The nanobody covers a patch where a helix lies beside a β-strand on a bacterial enzyme, 2-amino-4-hydroxy-6-hydroxymethyldihydropteridine pyrophosphokinase. All structures and binding changes here are computed, not measured.

Target: MRPDDPVRAFVGLGGNEGDVEITLTEALWAVDALPQTSIRRQSAVYRTPAWGRTDQPDFLNAVVELQTRMVPRVLLDALMEIEQRFGRVRRAEDRWGPRVLDLDLLIYGEETLDEPGLNLPHPRLHERAFVLVPLAEIAPDLVVPGRGKVRDLLAAVDATGIEAIP

Starting nanobody: QVQLQESGGGLVQAGGSLRLSCAASGSISNIVKRGWYRQAPGKLRELVAAIDTDGRTYYADSVKGRFTISRDNAKNTVYLQMNSLKAEDTAVYYCNAKTQVGVEFTHYWGQGTQVTVSS

Predicted starting complex, target first:
């Protein structure tokens, strides 16, 4: 029998268009308000260079740890609804253009899922310094299923230029 | 470590007003956000309004322009002024406090107060 206890999940937040700090703050309030869900840990906000486009502002990124009873698909759908409230166009999500808000489901307990639109752990998490830096702040000893500890993954990437904002 | 006490619920006619109060006691220095949630029968709890230590506020779309959250720091109390009440606002209203220690947050809840809007 599966336990009724909440599951630890990790969500990445990012954006570089509009007033990003206000957008991230409002998104965090919306995430914390999701049914059967609460934010348990939150990283600082980090500034990341916009390496894909030179005419764009730098990205701001953060990671949160949630406790949730929502199953992975329901949680993902809820995160996508929050993105849409802030004007994210899903059909353009894989472009390197400006983004008002990205919410990425990174990790859900020890689940390993490979379904359309739902891949856990996030398939590029281990390559992304802008995820690993804030994730290591709140969960350095977390073991990413199939990949290893966050601190070790962070040591394997180039985090140059990523700095916490005050 | 944080205790919350709501008051001010009751029965009110549609179009009327109520003011809810929530006093906090205990380890209140770590509180970073105060808020009000509500739960109608058969529904999940939803955020109604919140205020942080910088005075920044959030409102659910369904209550914007009708509800106002405010605080009295001297009394460690937050208020929810509810105007132009509708039948859809009928619910148990819970106050909430969120504390932060380092990177870690904890939510605390009151026991709830019933608001019933009738015609």
């Amino acid at each position: 029998m599966r336990p009724d206890d909440p599951v630890r999940a990790f969500v990445g937040l990012g954006g570089n268009e509009g007033d990003v700090e206000i957008t991230l703050t409002e998104a965090l309030w919306a995430v914390d308000a999701l049914p059967q869900t609460s934010i348990r840990r939150q990283s600082a906000v980090y500034r990341t260079p916009a390496w894909g486009r030179t005419d764009q502002p730098d990205f701001l990124n953060a990671v949160v740890e949630l406790q949730t009873r929502m199953v992975p698909r329901v949680l993902l759908d809820a995160l996508m609804e929050i993105e849409q409230r802030f004007g994210r166009v899903r059909r353009a999500e894989d472009r390197w253009g400006p983004r008002v808000l990205d919410l990425d489901l990174l990790i859900y307990g020890e689940e390993t899922l490979d379904e359309p639109g739902l891949n856990l752990p996030h398939p590029r998490l281990h390559e992304r310094a802008f995820v690993l830096v804030p994730l290591a702040e709140i969960a350095p000893d977390l073991v990413v299923p199939g990949r290893g500890k966050v601190r070790d993954l962070l040591a394997a990437v180039d985090a140059t230029g990523i700095e916490a904002i005050p | 470590q944080v205790q919350l006490q709501e008051s001010g619920g009751g029965l009110v006619q549609a179009g009327g007003s109520l003011r809810l109060s929530c006093a906090a006691s205990g380890s209140i220095s770590n509180i970073v956000k105060r808020g009000w949630y509500r739960q109608a029968p058969g529904k999940l709890r939803e955020l109604v309004a919140a205020i942080d230590t910088d005075g920044r506020t959030y409102y659910a779309d369904s209550v914007k322009g009708r509800f106002t959250i405010s605080r009295d720091n001297a009394k460690n109390t937050v208020y929810l002024q509810m105007n132009s009440l509708k039948a859809e606002d009928t619910a148990v209203y819970y106050c909430n406090a969120k504390t932060q220690v380092g990177v870690e947050f904890t939510h605390y809840w009151g026991q709830g107060t019933q608001v019933t809007v009738s015609s």

Numbering is sequential along each chain and follows no antibody scheme. On the helix, target W29 meets binder K33, A50, D52 and Y58, while target D32 pairs with binder K33, K98 and H107. CDR3 runs along the target strand at R40 to Q42. Each mutant is compared with the parent, the best design so far.

As far as predicted binding goes, R56I/T57S is strongly detrimental. In the parent's CDR2, R56 forms a salt bridge with target E26 and T57 grazes target W29. Isoleucine cannot keep that bridge, a possible reason the mutant has no reliable placement.

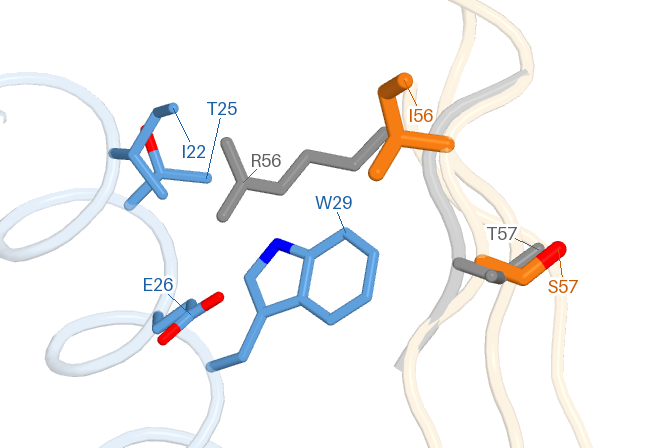
R56I/T57S laid onto the parent's pose near target E26 and W29, with old side chains gray, new ones orange and target residues blue. Here and below, any dashes link polar atoms that lie close in one sampled model; the discussion ignores those that don't recur across predictions.

I51P/E104S is likely a major setback. Binder I51 only brushes target W29, and binder E104 rests against target R41. No convincing complex emerges: proline may distort the start of CDR2, and serine may be too short to reach the arginine.

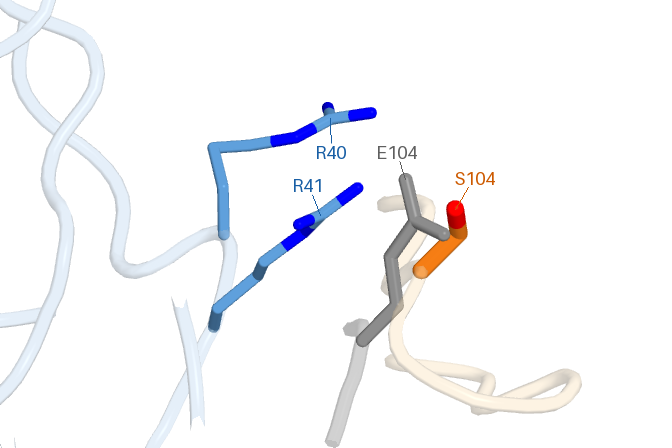
E104S laid onto the parent's pose, beside target R40 and R41.

The V103A/H107F change seems to hurt modelled binding badly. Binder V103 nestles against target R41, E137 and I138, and binder H107 hydrogen-bonds to target D32. Alanine fills less space and phenylalanine cannot make that bond, so either could explain why the binding mode becomes uncertain.

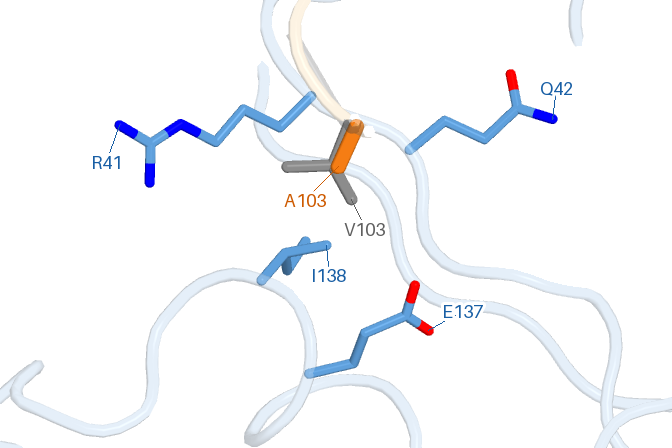
V103A with target R41, Q42, E137 and I138.

Due to R56G/T57N, the predicted interaction is severely undermined. Again the charge facing target E26 is removed, and again the nanobody cannot be placed reliably. Glycine may also loosen CDR2.

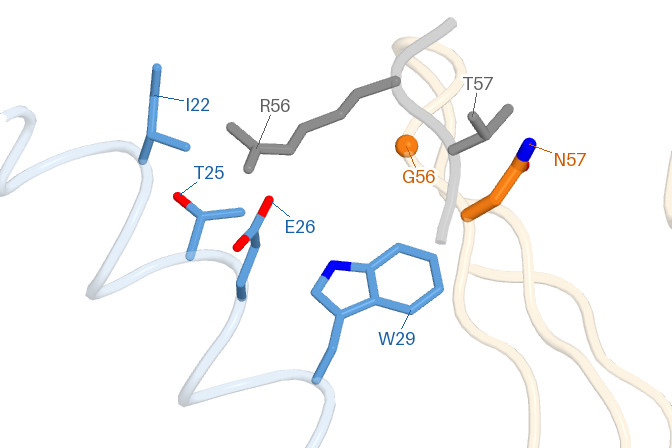
R56G/T57N with target I22, T25, E26 and W29.

For binding the target, K33R/Q100R is predicted to be beneficial. In CDR1, R33 keeps the lysine's packing on target W29 and its salt bridge to target D32. In CDR3, Q100 has no steady partner, whereas R100 hydrogen-bonds to the backbone of target Q42. That longer reach plausibly helps, though neither swap is tested alone. Both carry forward.

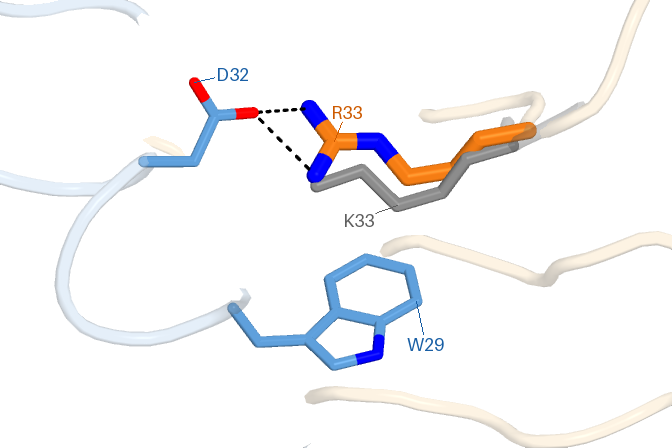
K33R with target W29 and D32.

R33K/R100Y is likely a large step backward. Binder R100's bond to target Q42 is given up, and no dependable pose remains. Since this mutant differs from the starting design only at position 100, the tyrosine is the probable culprit.

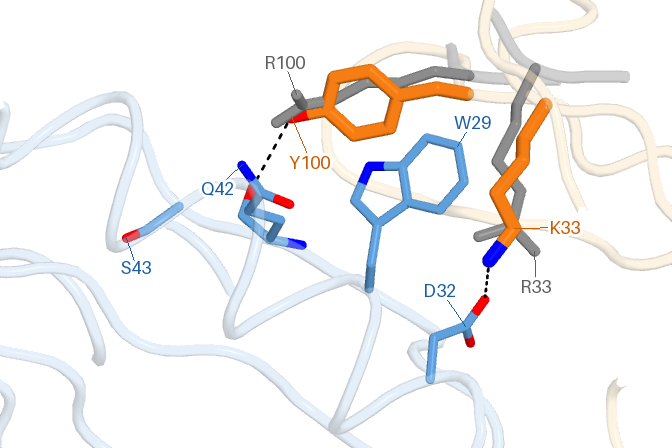
R33K/R100Y with target W29, D32, Q42 and S43.

The R33W/R100H change appears to hurt computed binding greatly. Tryptophan cannot replace the salt bridge to target D32, and histidine may fall short of the target Q42 backbone. The complex is too uncertain to separate these effects.

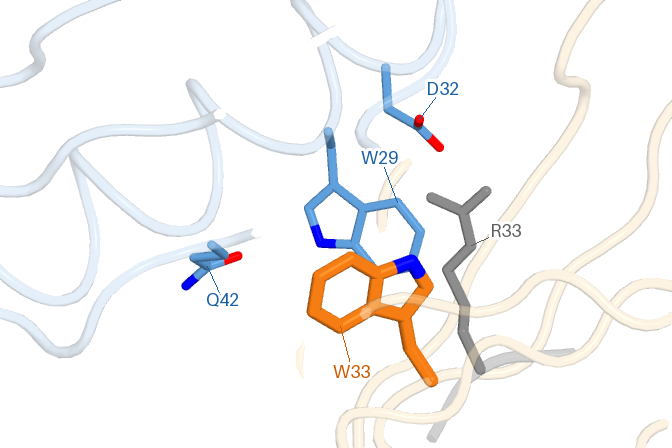
R33W with target W29, D32 and Q42.

With R34M/F105A, the modelled interaction is reinforced. Binder F105 lies across target I39 to Q42; alanine sheds that packing but keeps the backbone hydrogen bond to target R40. Binder position 34 has no steady contact before or after. Elsewhere, binder R100 gains packing on target Q42 and binder H107 regains its bond to target D32, so losing the ring may let CDR3 settle better. This becomes the parent.

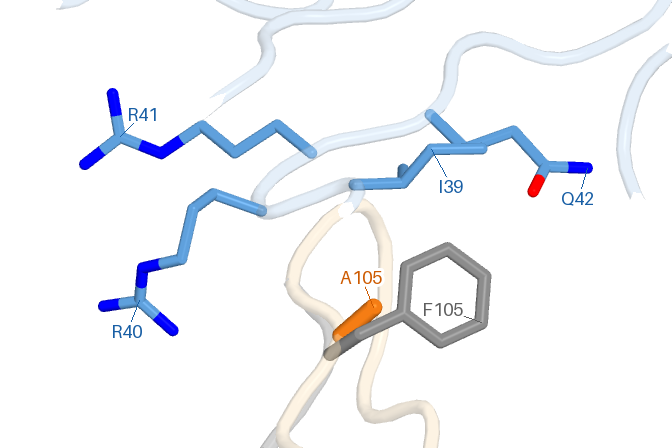
F105A with target I39, R40, R41 and Q42.

As far as expected binding goes, Y58D/E104T is highly detrimental. In the parent, Y58 leans on target W29 and E104 forms a salt bridge with target R41. The swaps remove an aromatic surface and a charge pair together, perhaps why no clear docking survives.

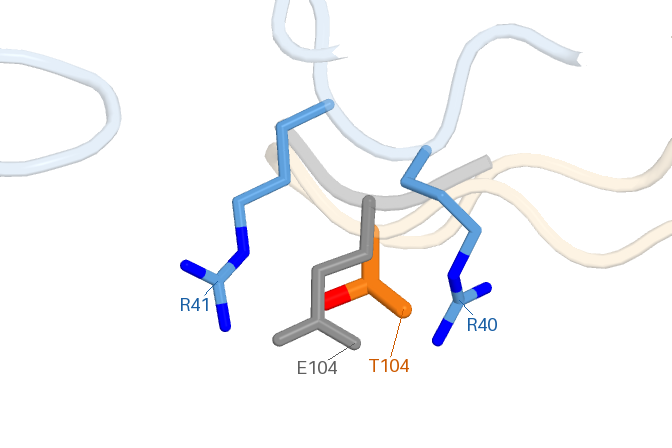
E104T laid onto the parent's pose, beside target R40 and R41.

R56Q/K98Y is likely a serious setback. Binder R56 only skims target I22, T25 and W29 in this parent, and Q56 packs against them. Binder Y98 touches target D32 and hydrogen-bonds to target Q42, but K98's salt bridge to D32 is gone. The added contacts apparently do not repay the lost charges.

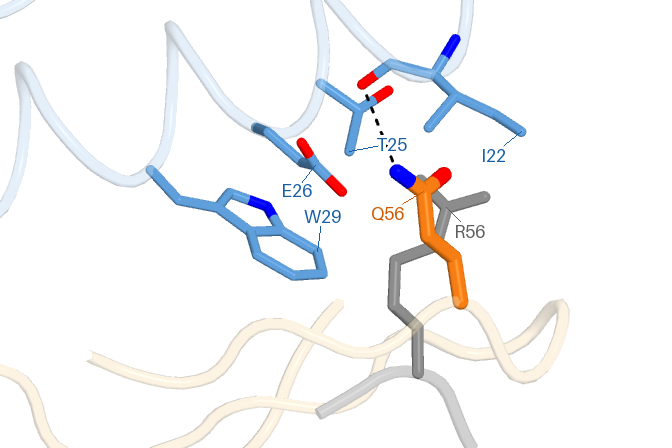
R56Q with target I22, T25, E26 and W29.

The D52N/T106K change seems to help predicted binding. Binder N52 sits against target W29 as the aspartate does, and binder position 106 still has no lasting contact. Binder R56 recovers its salt bridge to target E26, possibly because neutralizing a nearby acid frees it. A more positive binder may also suit this acidic helix. Both swaps join the parent.

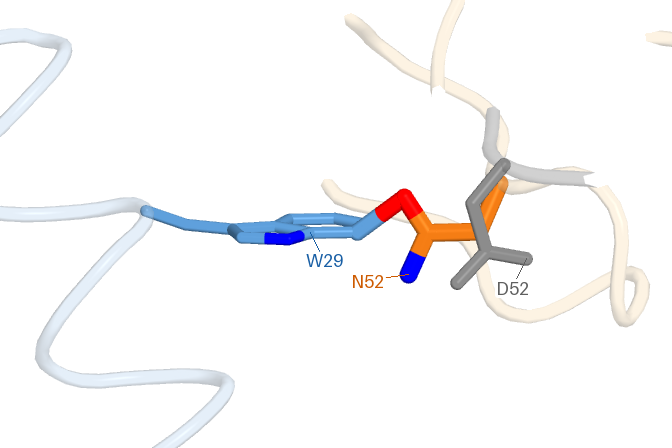
D52N with target W29.

Due to R100D/E104Q, the computed interaction is sharply weakened. Binder R100 now donates hydrogen bonds to the backbone of target Q42 and S43, which aspartate cannot do. Glutamine keeps E104's size but lacks the charge that pairs with target R41. The mutant finds no trustworthy orientation.

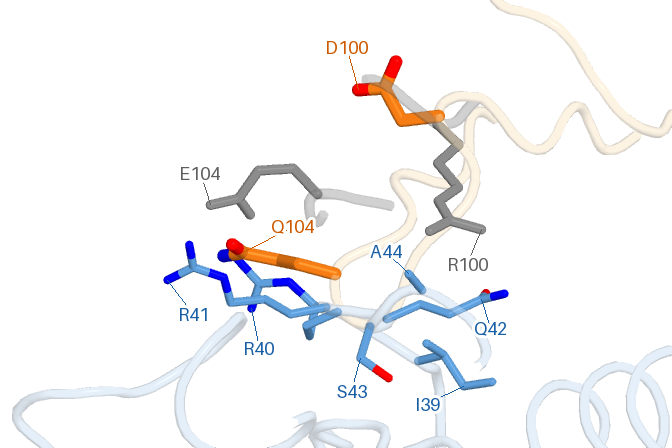
R100D/E104Q laid onto the parent's pose, along target I39 to A44.

For binding the target, R33V/R100L is predicted to be detrimental. Binder V33 still rests on target W29, but L100 only grazes target Q42, without the arginine's hydrogen bonds. The complex holds, with binder Y37 now against target A33 and binder L44 shifting from target Q36 to P35. The missing hydrogen bonds are the likeliest cost.

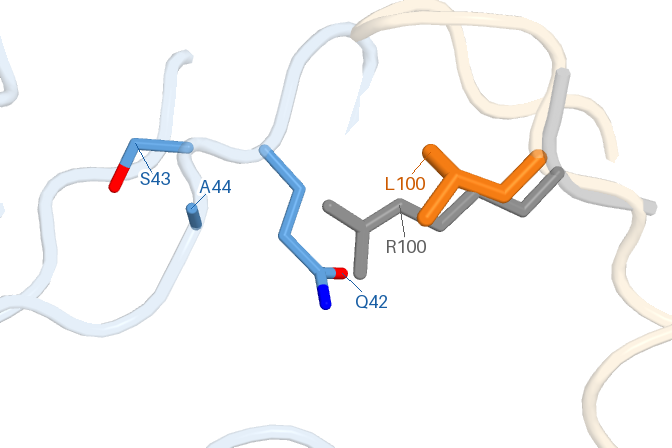
R100L with target Q42, S43 and A44.

T57H/V103Y is likely a heavy setback. Binder T57 has no regular contact, while V103 tucks against target E137 and I138 and pairs its backbone with target Q42. No credible pose results, suggesting that tyrosine is too bulky there.

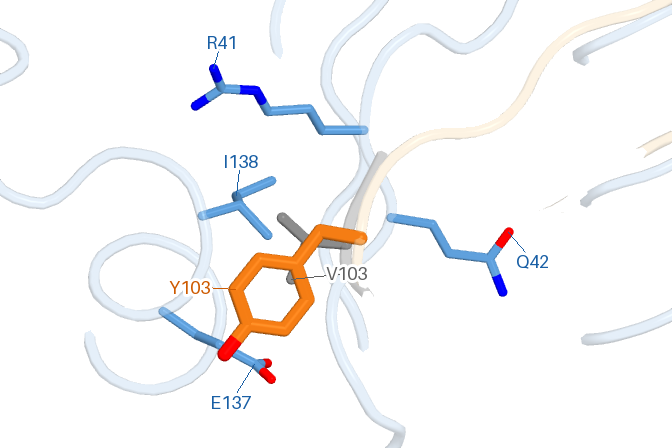
V103Y with target R41, Q42, E137 and I138.

The R56N/V103H change seems to hurt modelled binding severely. Asparagine forfeits the salt bridge to target E26, and histidine puts a polar ring in the valine's niche. Either could account for the unresolved placement.

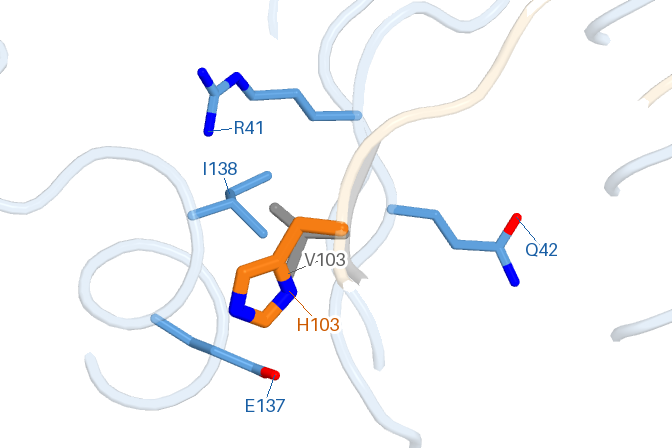
V103H with target R41, Q42, E137 and I138.

The best design carries K33R/R34M/D52N/Q100R/F105A/T106K. Its interface is modelled with confidence, and it is predicted to bind far better than the start.

Final nanobody: QVQLQESGGGLVQAGGSLRLSCAASGSISNIVRMGWYRQAPGKLRELVAAINTDGRTYYADSVKGRFTISRDNAKNTVYLQMNSLKAEDTAVYYCNAKTRVGVEAKHYWGQGTQVTVSS

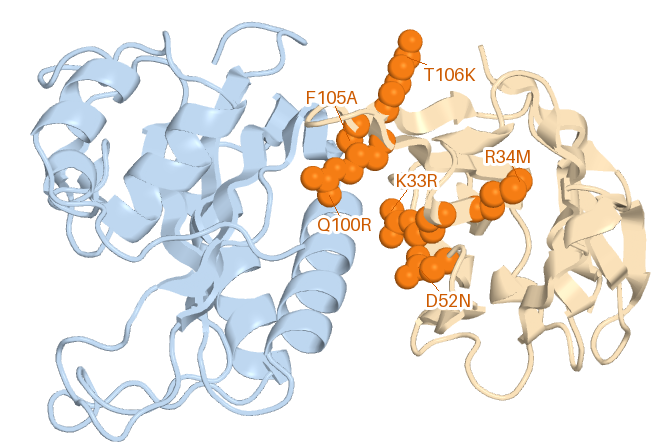
The final complex, target pale blue and binder pale orange, with side chains that differ from the start as orange spheres.

The predictions favor a binder that holds both helix and strand, although paired swaps leave each position's role an inference. On the helix, they favor positive side chains at binder 56 and 98, facing target E26 and D32, with binder H107 also bonding to D32. Binder R33 and a neutral N52 cover target W29, and framework leucines 44 and 47 rest on target Q36 and A33.

Along the strand, they favor backbone pairing from binder 103 and 105 to target Q42 and R40, with a compact valine at 103 and as little as alanine at 105. Binder 100 does best as arginine, reaching the target backbone, and 104 as glutamate, facing target R41. The swaps to avoid, judging by the mutants that fare worse, are those that strip these charges, put rings at binder 100 or 103, shrink V103, or place proline at binder 51.